Client: The target is an excisionase-family DNA binding domain from Anaerococcus.

Target sequence: MEIKNKIPRVKKDIEKDFLKLSELREYLGCGNETIYKMCENGLPRYQPYGNTILYYKQDVIDFILKHEL

Starting antibody Fv: VH: EVQLQQSGAEIVRSGASVKLSCAASGFSLTDLDIHWVKQRPEQGLEWIGWIVILFNDTAYAPKFQGKATMTADTSSNTAYLQLSRLTSEDTAVYFCNGWDIKWVFSRPDYWGQGTTLTVSS VL: DVLMTQTPLSLPVSLGDQASISCRSSQSLLNIDGFTFLEWYLQKPGQSPKLLIYKASNRASGVPDRFSGSGSGTDFTLKISRVEAEDLGVYYCFQTMQIPNTFGGGTKLEIK

A model of the two together, with the target as the first chain:
Amino acid sequence: MEIKNKIPRVKKDIEKDFLKLSELREYLGCGNETIYKMCENGLPRYQPYGNTILYYKQDVIDFILKHEL
Amino acid sequence: EVQLQQSGAEIVRSGASVKLSCAASGFSLTDLDIHWVKQRPEQGLEWIGWIVILFNDTAYAPKFQGKATMTADTSSNTAYLQLSRLTSEDTAVYFCNGWDIKWVFSRPDYWGQGTTLTVSS
Amino acid sequence: DVLMTQTPLSLPVSLGDQASISCRSSQSLLNIDGFTFLEWYLQKPGQSPKLLIYKASNRASGVPDRFSGSGSGTDFTLKISRVEAEDLGVYYCFQTMQIPNTFGGGTKLEIK
Repeated sequence: MEIKNKIPRVKKDIEKDFLKLSELREYLGCGNETIYKMCENGLPRYQPYGNTILYYKQDVIDFILKHEL
Repeated sequence: EVQLQQSGAEIVRSGASVKLSCAASGFSLTDLDIHWVKQRPEQGLEWIGWIVILFNDTAYAPKFQGKATMTADTSSNTAYLQLSRLTSEDTAVYFCNGWDIKWVFSRPDYWGQGTTLTVSS
Repeated sequence: DVLMTQTPLSLPVSLGDQASISCRSSQSLLNIDGFTFLEWYLQKPGQSPKLLIYKASNRASGVPDRFSGSGSGTDFTLKISRVEAEDLGVYYCFQTMQIPNTFGGGTKLEIK
């Protein structure tokens, strides 16, 4: 009970800020190559599930503000 | 600095239940996925399941559904594996394996030291 | 379930030899984004397993460059260019492409 009550609220907020690769492409208006280059230069990836790679929107924003692409 | 400390060895009677623990230090448990892995004496590794703590989500291998229950308590930064209706087939070493959900240039990987469970008749 | 078949089951070597360990999966481990969800672990005697290779070919932190992983799809290879005593133990491949996640049966690297 205790974990369910805490996690649903946090999970819901965090899920809307995680993007699949295709969603990140649309968000930035770029291709895969640009995103892979960002990752080579420190953009984090997240693998909370075994076969899914996600990108956290705030990390992307922070990366862009810190780096010139 | 990041450590997964597992509970000590257990000797438990057949038919009983046991709850094994895996305490994280140096990290918030919400930064990890916890995989539980079974290794019977002189045998290979067998995946029990994983718990995605951030999203409160679990998956089990079919042979462990109804046998194993994975939970976590973020306030104590500890993950748990409960095993029910114990038989001699459950005698094994049980490992917790922490996967950092965040991947940058490399992916850190953390293992507890293992807990030996012996099921006596 | 994805079956992971490792060969050989036992690999006797002399120190300094090259070693090659095979892992085959019954289904592709490649996802839509181009990542291959295949890991290699080493379990030394009396120890917990440790990650060697993730995503088929990336060395984990602290893993010597004499270890290399290759392959894609369903056929994977772990190579050790010059075996050292600290490399002895049991090697496991592991897939996370599908639930249940599954280990290979293991390959024991031992002194001849």

Consultant: Every structure and binding outcome here comes from modeling, not measurement.

Client: Numbering each chain sequentially, the first mutant has heavy isoleucine 101 to alanine and light phenylalanine 35 to tryptophan. What happens?

Consultant: A large predicted loss. Heavy Ile101 lies against target Pro48 and pairs backbones with Gln47, while light Phe35 covers target Arg45 and Ile53. Shrinking one may leave a gap and enlarging the other may crowd, but the mutant has no reliable pose.

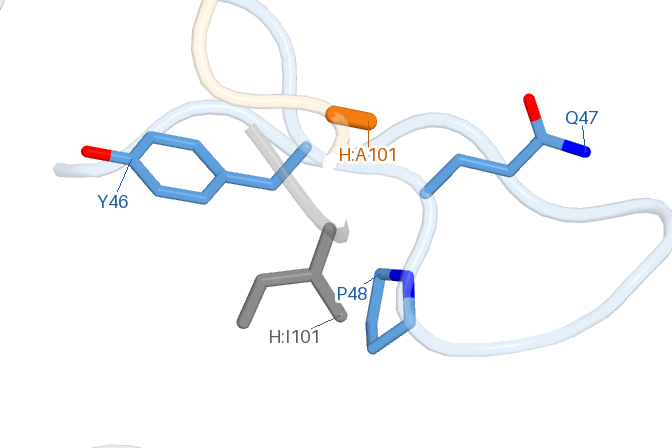
Heavy isoleucine 101 to alanine, overlaid on the earlier pose by target Tyr46, Gln47 and Pro48, with old side chain gray, new orange and target blue. Throughout, dashed lines are the polar contacts of just the one model drawn; the description keeps to bonds found in a majority of the models.

Client: What about heavy valine 52 to isoleucine with heavy aspartate 57 to glycine?

Consultant: Predicted binding is weaker. Both original residues touch target Tyr49, and heavy Val52 also meets Pro48. Glycine gives up a side chain there, though the new placement is too uncertain to blame either substitution.

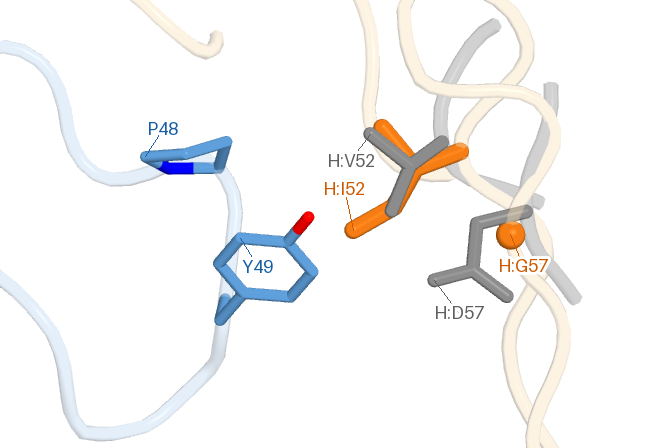
Heavy valine 52 to isoleucine and aspartate 57 to glycine, with target Pro48 and Tyr49.

Client: And heavy aspartate 57 to lysine with light isoleucine 32 to glutamate?

Consultant: This is predicted to be beneficial and becomes the best design so far. Heavy Lys57 keeps the contact with target Tyr49 and adds a salt bridge to Glu15, which aspartate would tend to repel. That plausibly helps, since light position 32 makes no consistent contact either way.

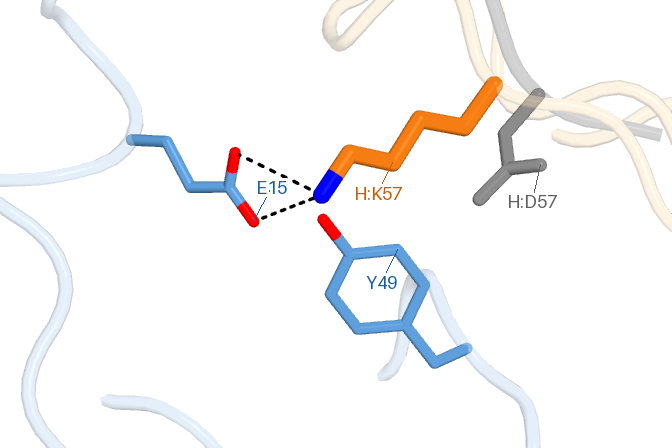
Heavy aspartate 57 to lysine, with target Glu15 and Tyr49.

Client: From there, heavy phenylalanine 55 to tyrosine, plus light phenylalanine 35 to lysine, phenylalanine 37 to methionine and threonine 96 to isoleucine?

Consultant: They are predicted to be very harmful. Heavy Phe55 nestles among target Ile14, Glu15, Phe18, Pro48 and Tyr49. Both light rings touch target Ile53, and light Thr96 hydrogen-bonds to the target's Gly50 backbone. Losing those rings and that hydroxyl could be costly, but no dependable pose emerges.

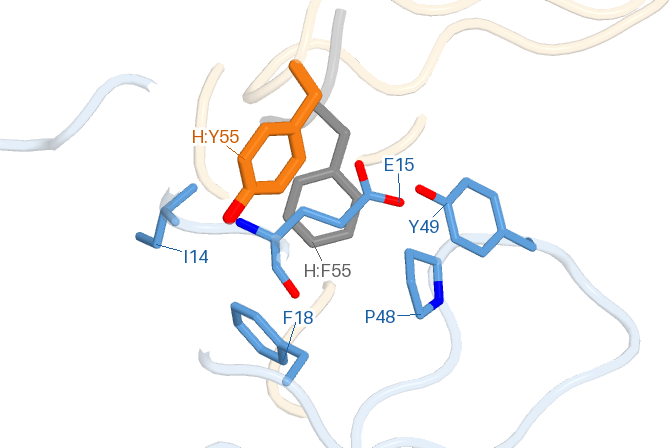
Heavy phenylalanine 55 to tyrosine, overlaid on the earlier pose by target Ile14, Phe18 and Tyr49.

Client: How about heavy asparagine 56 to aspartate and phenylalanine 105 to tyrosine?

Consultant: The pair is predicted to be neutral and is not kept. Heavy position 56 has no stable contact, and either ring at heavy 105 rests on target Gly42, apparently with room for the hydroxyl.

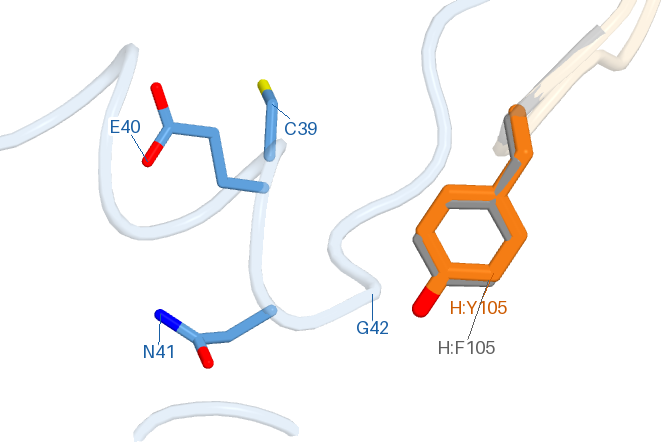
Heavy phenylalanine 105 to tyrosine, with target Glu40, Asn41 and Gly42.

Client: Heavy aspartate 33 to leucine, lysine 102 to glutamine, tryptophan 103 to tyrosine and phenylalanine 105 to tyrosine?

Consultant: Predicted binding is about the same, so none carries forward. Heavy Tyr103 preserves the backbone hydrogen bond to target Arg45, and heavy Tyr105 bonds to that arginine too. However, heavy Gln102 lets go of target Pro44, and heavy Leu33 only grazes Pro48. These and other shifts may cancel.

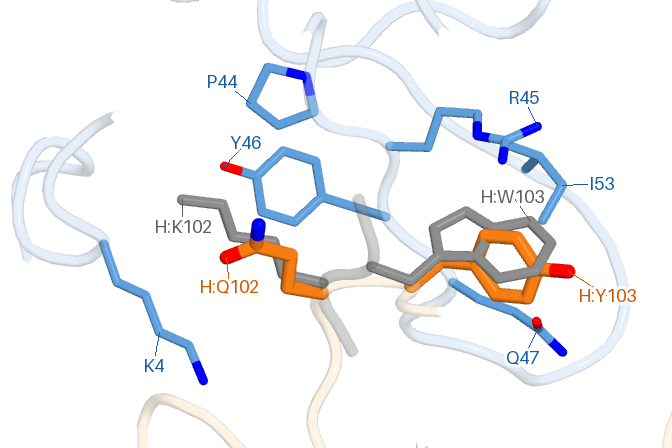
Heavy tryptophan 103 to tyrosine and lysine 102 to glutamine, with target Pro44, Arg45 and Tyr46.

Client: Next, heavy isoleucine 101 to leucine and valine 104 to tryptophan, with light phenylalanine 35 to tryptophan and threonine 96 to asparagine?

Consultant: Predicted binding is much weaker. Heavy Ile101 and Val104 in CDR-H3 fit along target Gly42, Pro44 and Tyr46 through Pro48. The two tryptophans may be too bulky, although no trustworthy pose confirms that.

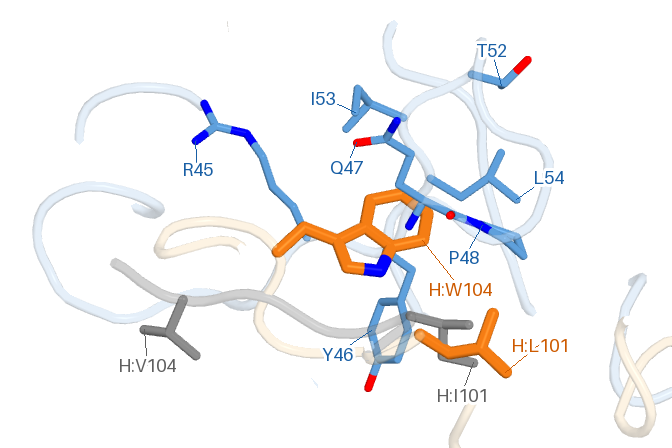
Heavy isoleucine 101 to leucine and valine 104 to tryptophan, overlaid on the earlier pose by target Arg45 through Pro48.

Client: Heavy tryptophan 50 to arginine, leucine 54 to arginine and isoleucine 101 to tyrosine, with light phenylalanine 37 to lysine?

Consultant: A large predicted loss, with no settled pose. Heavy Trp50 leans on target Tyr49, heavy Leu54 on target Phe18, and light Phe37 on target Ile53 and its neighbors. Charges probably suit these nonpolar contacts poorly, and heavy Tyr101 may crowd target Pro48.

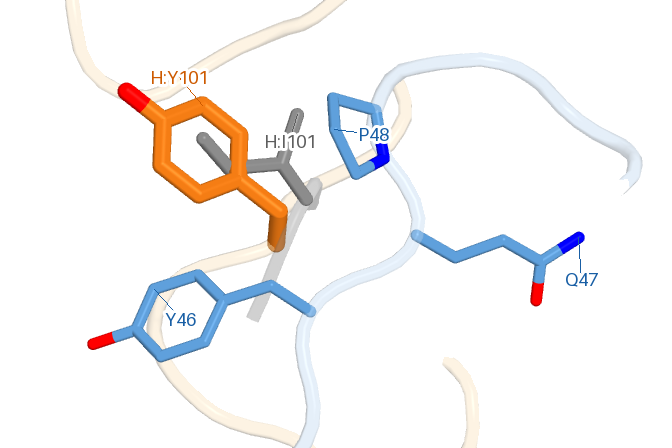
Heavy isoleucine 101 to tyrosine, overlaid on the earlier pose by target Tyr46, Gln47 and Pro48.

Client: What of heavy aspartate 31 to leucine and aspartate 33 to glutamate?

Consultant: They are predicted to be harmless but no help, and are dropped. Heavy position 31 stays uninvolved, and heavy Glu33 merely brushes target Gln47 through Gly50. Heavy Arg107 gains hydrogen bonds to target Gln47 while light Thr96 loses its bond to target Gly50, perhaps an even trade.

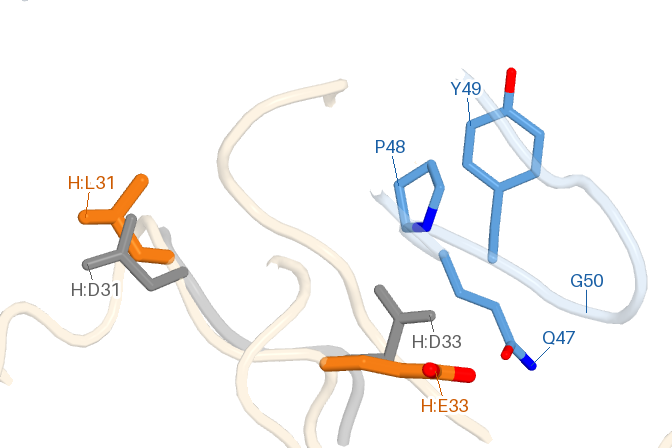
Heavy aspartate 33 to glutamate and aspartate 31 to leucine, with target Gln47 through Gly50.

Client: Heavy lysine 57 to glycine with heavy valine 104 to isoleucine?

Consultant: That is predicted to be deleterious. Heavy Gly57 forfeits the salt bridge to target Glu15 and the packing on Tyr49, and the binder shifts. Heavy Ile104 still meets target Gly42 and Pro44, making glycine the likelier cause.

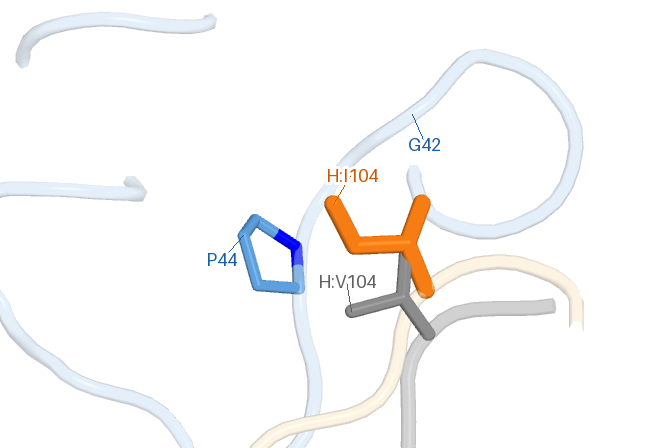
Heavy valine 104 to isoleucine, with target Gly42 and Pro44.

Client: Heavy phenylalanine 55 to tryptophan and lysine 102 to leucine?

Consultant: Predicted binding falls sharply. Tryptophan may overfill the space by target Phe18 and Tyr49, and leucine lacks lysine's reach along target Pro44 and Tyr46. Without a credible pose, both explanations are tentative.

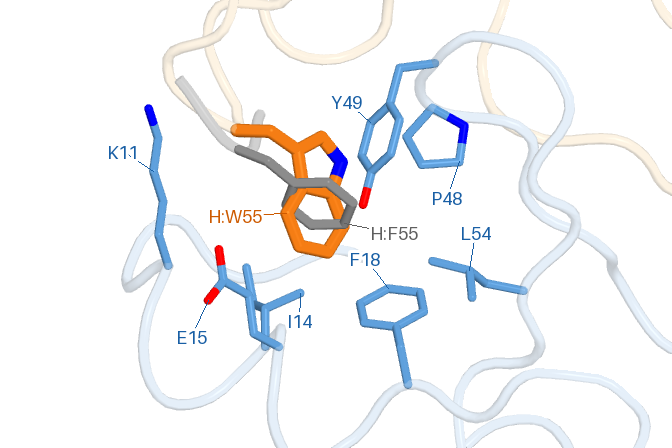
Heavy phenylalanine 55 to tryptophan, with target Ile14, Phe18, Pro48 and Tyr49.

Client: Light phenylalanine 37 to serine and lysine 55 to tyrosine?

Consultant: The result is a predicted loss. Light Tyr55 retains the hydrogen bond to target Gln47, but light Ser37 only skims target Gly50 and Asn51, leaving Gln47 and Ile53. The binder moves, probably because serine cannot fill the ring's space.

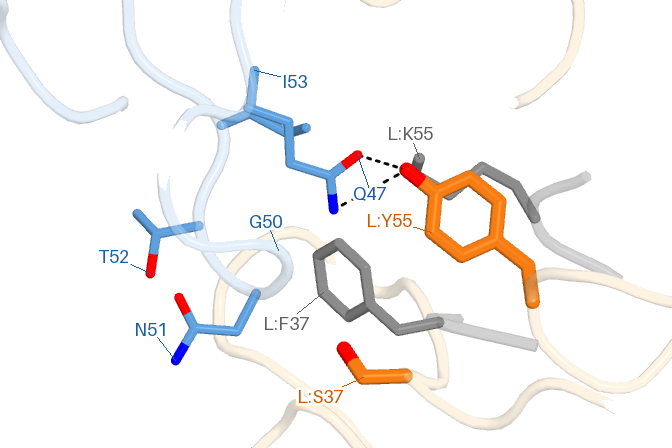
Light phenylalanine 37 to serine and lysine 55 to tyrosine, with target Gln47, Gly50, Asn51 and Ile53.

Client: Light leucine 30 to glutamate and lysine 55 to leucine?

Consultant: These are predicted to be helpful, giving a new best design so far. Light Leu55 surrenders the hydrogen bond to target Gln47 and scarcely reaches Arg45, while light Glu30 has no steady partner. Light Asn31 gains a bond to the target's Asn51 backbone, but some heavy contacts with target Pro48 vanish. Removing a positive charge near target Arg45 may help; the contacts alone do not explain the gain.

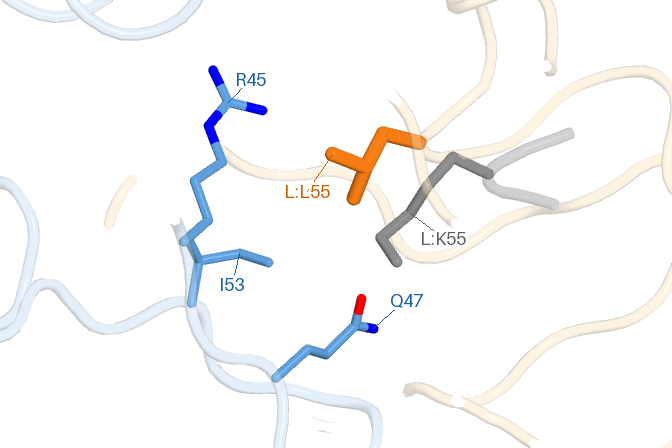
Light lysine 55 to leucine, with target Arg45, Gln47 and Ile53.

Client: On that design, heavy aspartate 33 to glutamate, aspartate 100 to proline, serine 106 to proline and aspartate 109 to leucine?

Consultant: Predicted binding is stronger, and all four join the best design so far. None makes a firm contact itself, yet heavy Trp103 and Arg107 now hydrogen-bond to target Gln47, while CDR-H3 leaves target Asn41 and Gly42. The prolines may hold that loop in a useful shape, though no substitution is isolated.

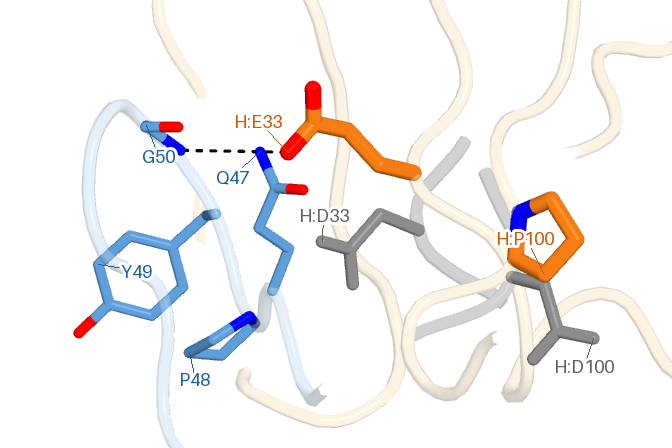
Heavy aspartate 33 to glutamate and aspartate 100 to proline, with target Gln47 through Gly50.

Client: Light aspartate 33 to arginine and phenylalanine 37 to lysine?

Consultant: They are predicted to be strongly deleterious, leaving the pose unresolved. Light Asp33 hydrogen-bonds to target Ser22 and the backbones of Leu21 and Ser22, a role arginine is unlikely to fill. Light Lys37 would also put charge against target Ile53.

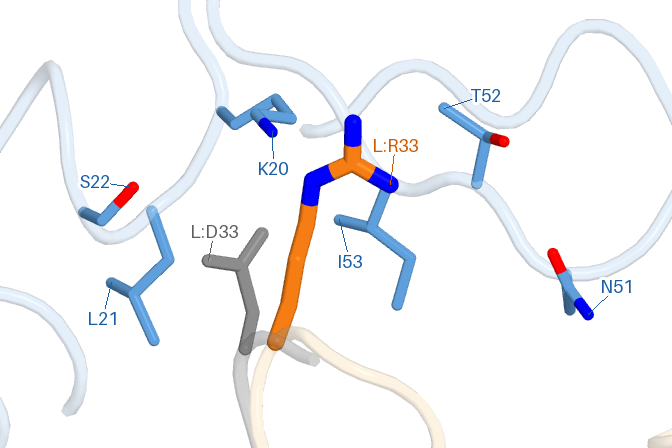
Light aspartate 33 to arginine, overlaid on the earlier pose by target Lys20, Leu21 and Ser22.

Client: Heavy lysine 102 to alanine and valine 104 to leucine?

Consultant: A predicted loss. Heavy Ala102 keeps target Tyr46 but loses Pro44, and light Phe35 slips off target Arg45. Heavy Leu104 adds contact with target Gly42, apparently without compensating.

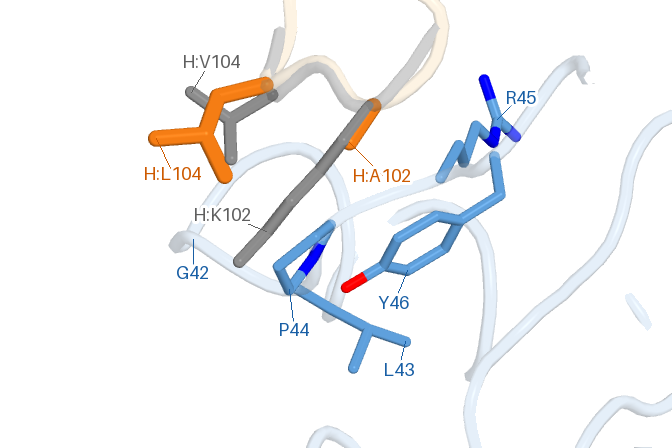
Heavy lysine 102 to alanine and valine 104 to leucine, with target Gly42, Pro44 and Tyr46.

Client: Which design is best overall?

Consultant: The one combining heavy Glu33, Lys57, Pro100, Pro106 and Leu109 with light Glu30, Glu32 and Leu55. Its predicted binding is far stronger than the start's, with a confidently modeled interface. Light Glu32 now forms a salt bridge with target Lys20, and light Leu55 rests on target Ile53, while heavy Lys57 retains only its contact with target Tyr49.

Final sequence: VH: EVQLQQSGAEIVRSGASVKLSCAASGFSLTDLEIHWVKQRPEQGLEWIGWIVILFNKTAYAPKFQGKATMTADTSSNTAYLQLSRLTSEDTAVYFCNGWPIKWVFPRPLYWGQGTTLTVSS VL: DVLMTQTPLSLPVSLGDQASISCRSSQSLENEDGFTFLEWYLQKPGQSPKLLIYLASNRASGVPDRFSGSGSGTDFTLKISRVEAEDLGVYYCFQTMQIPNTFGGGTKLEIK

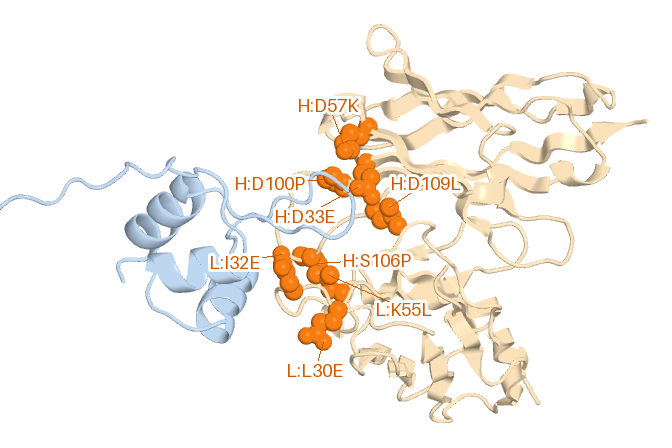
The final complex, target pale blue and binder pale orange, with substituted side chains as orange spheres.

Client: So what does this target want?

Consultant: The predictions favor backbone pairing from heavy Ile101 and Trp103 to target Gln47 and Arg45, with heavy Trp103 and Arg107 also bonding to Gln47. They favor heavy Trp50, Phe55 and Lys57 around target Tyr49, a long side chain at heavy 102 and a compact one at heavy 104 by target Pro44. In the light chain, they favor phenylalanines at 35 and 37 over target Ile53, Asn31 by target Asn51, and acids at 32 and 33 facing target Lys20 through Ser22.

Heavy positions 33 and 105 look tolerant. The predictions disfavor glycine at heavy 57, replacing heavy Ile101, enlarging heavy Phe55 and putting charges in place of the packing rings, although each of these is seen only alongside other substitutions.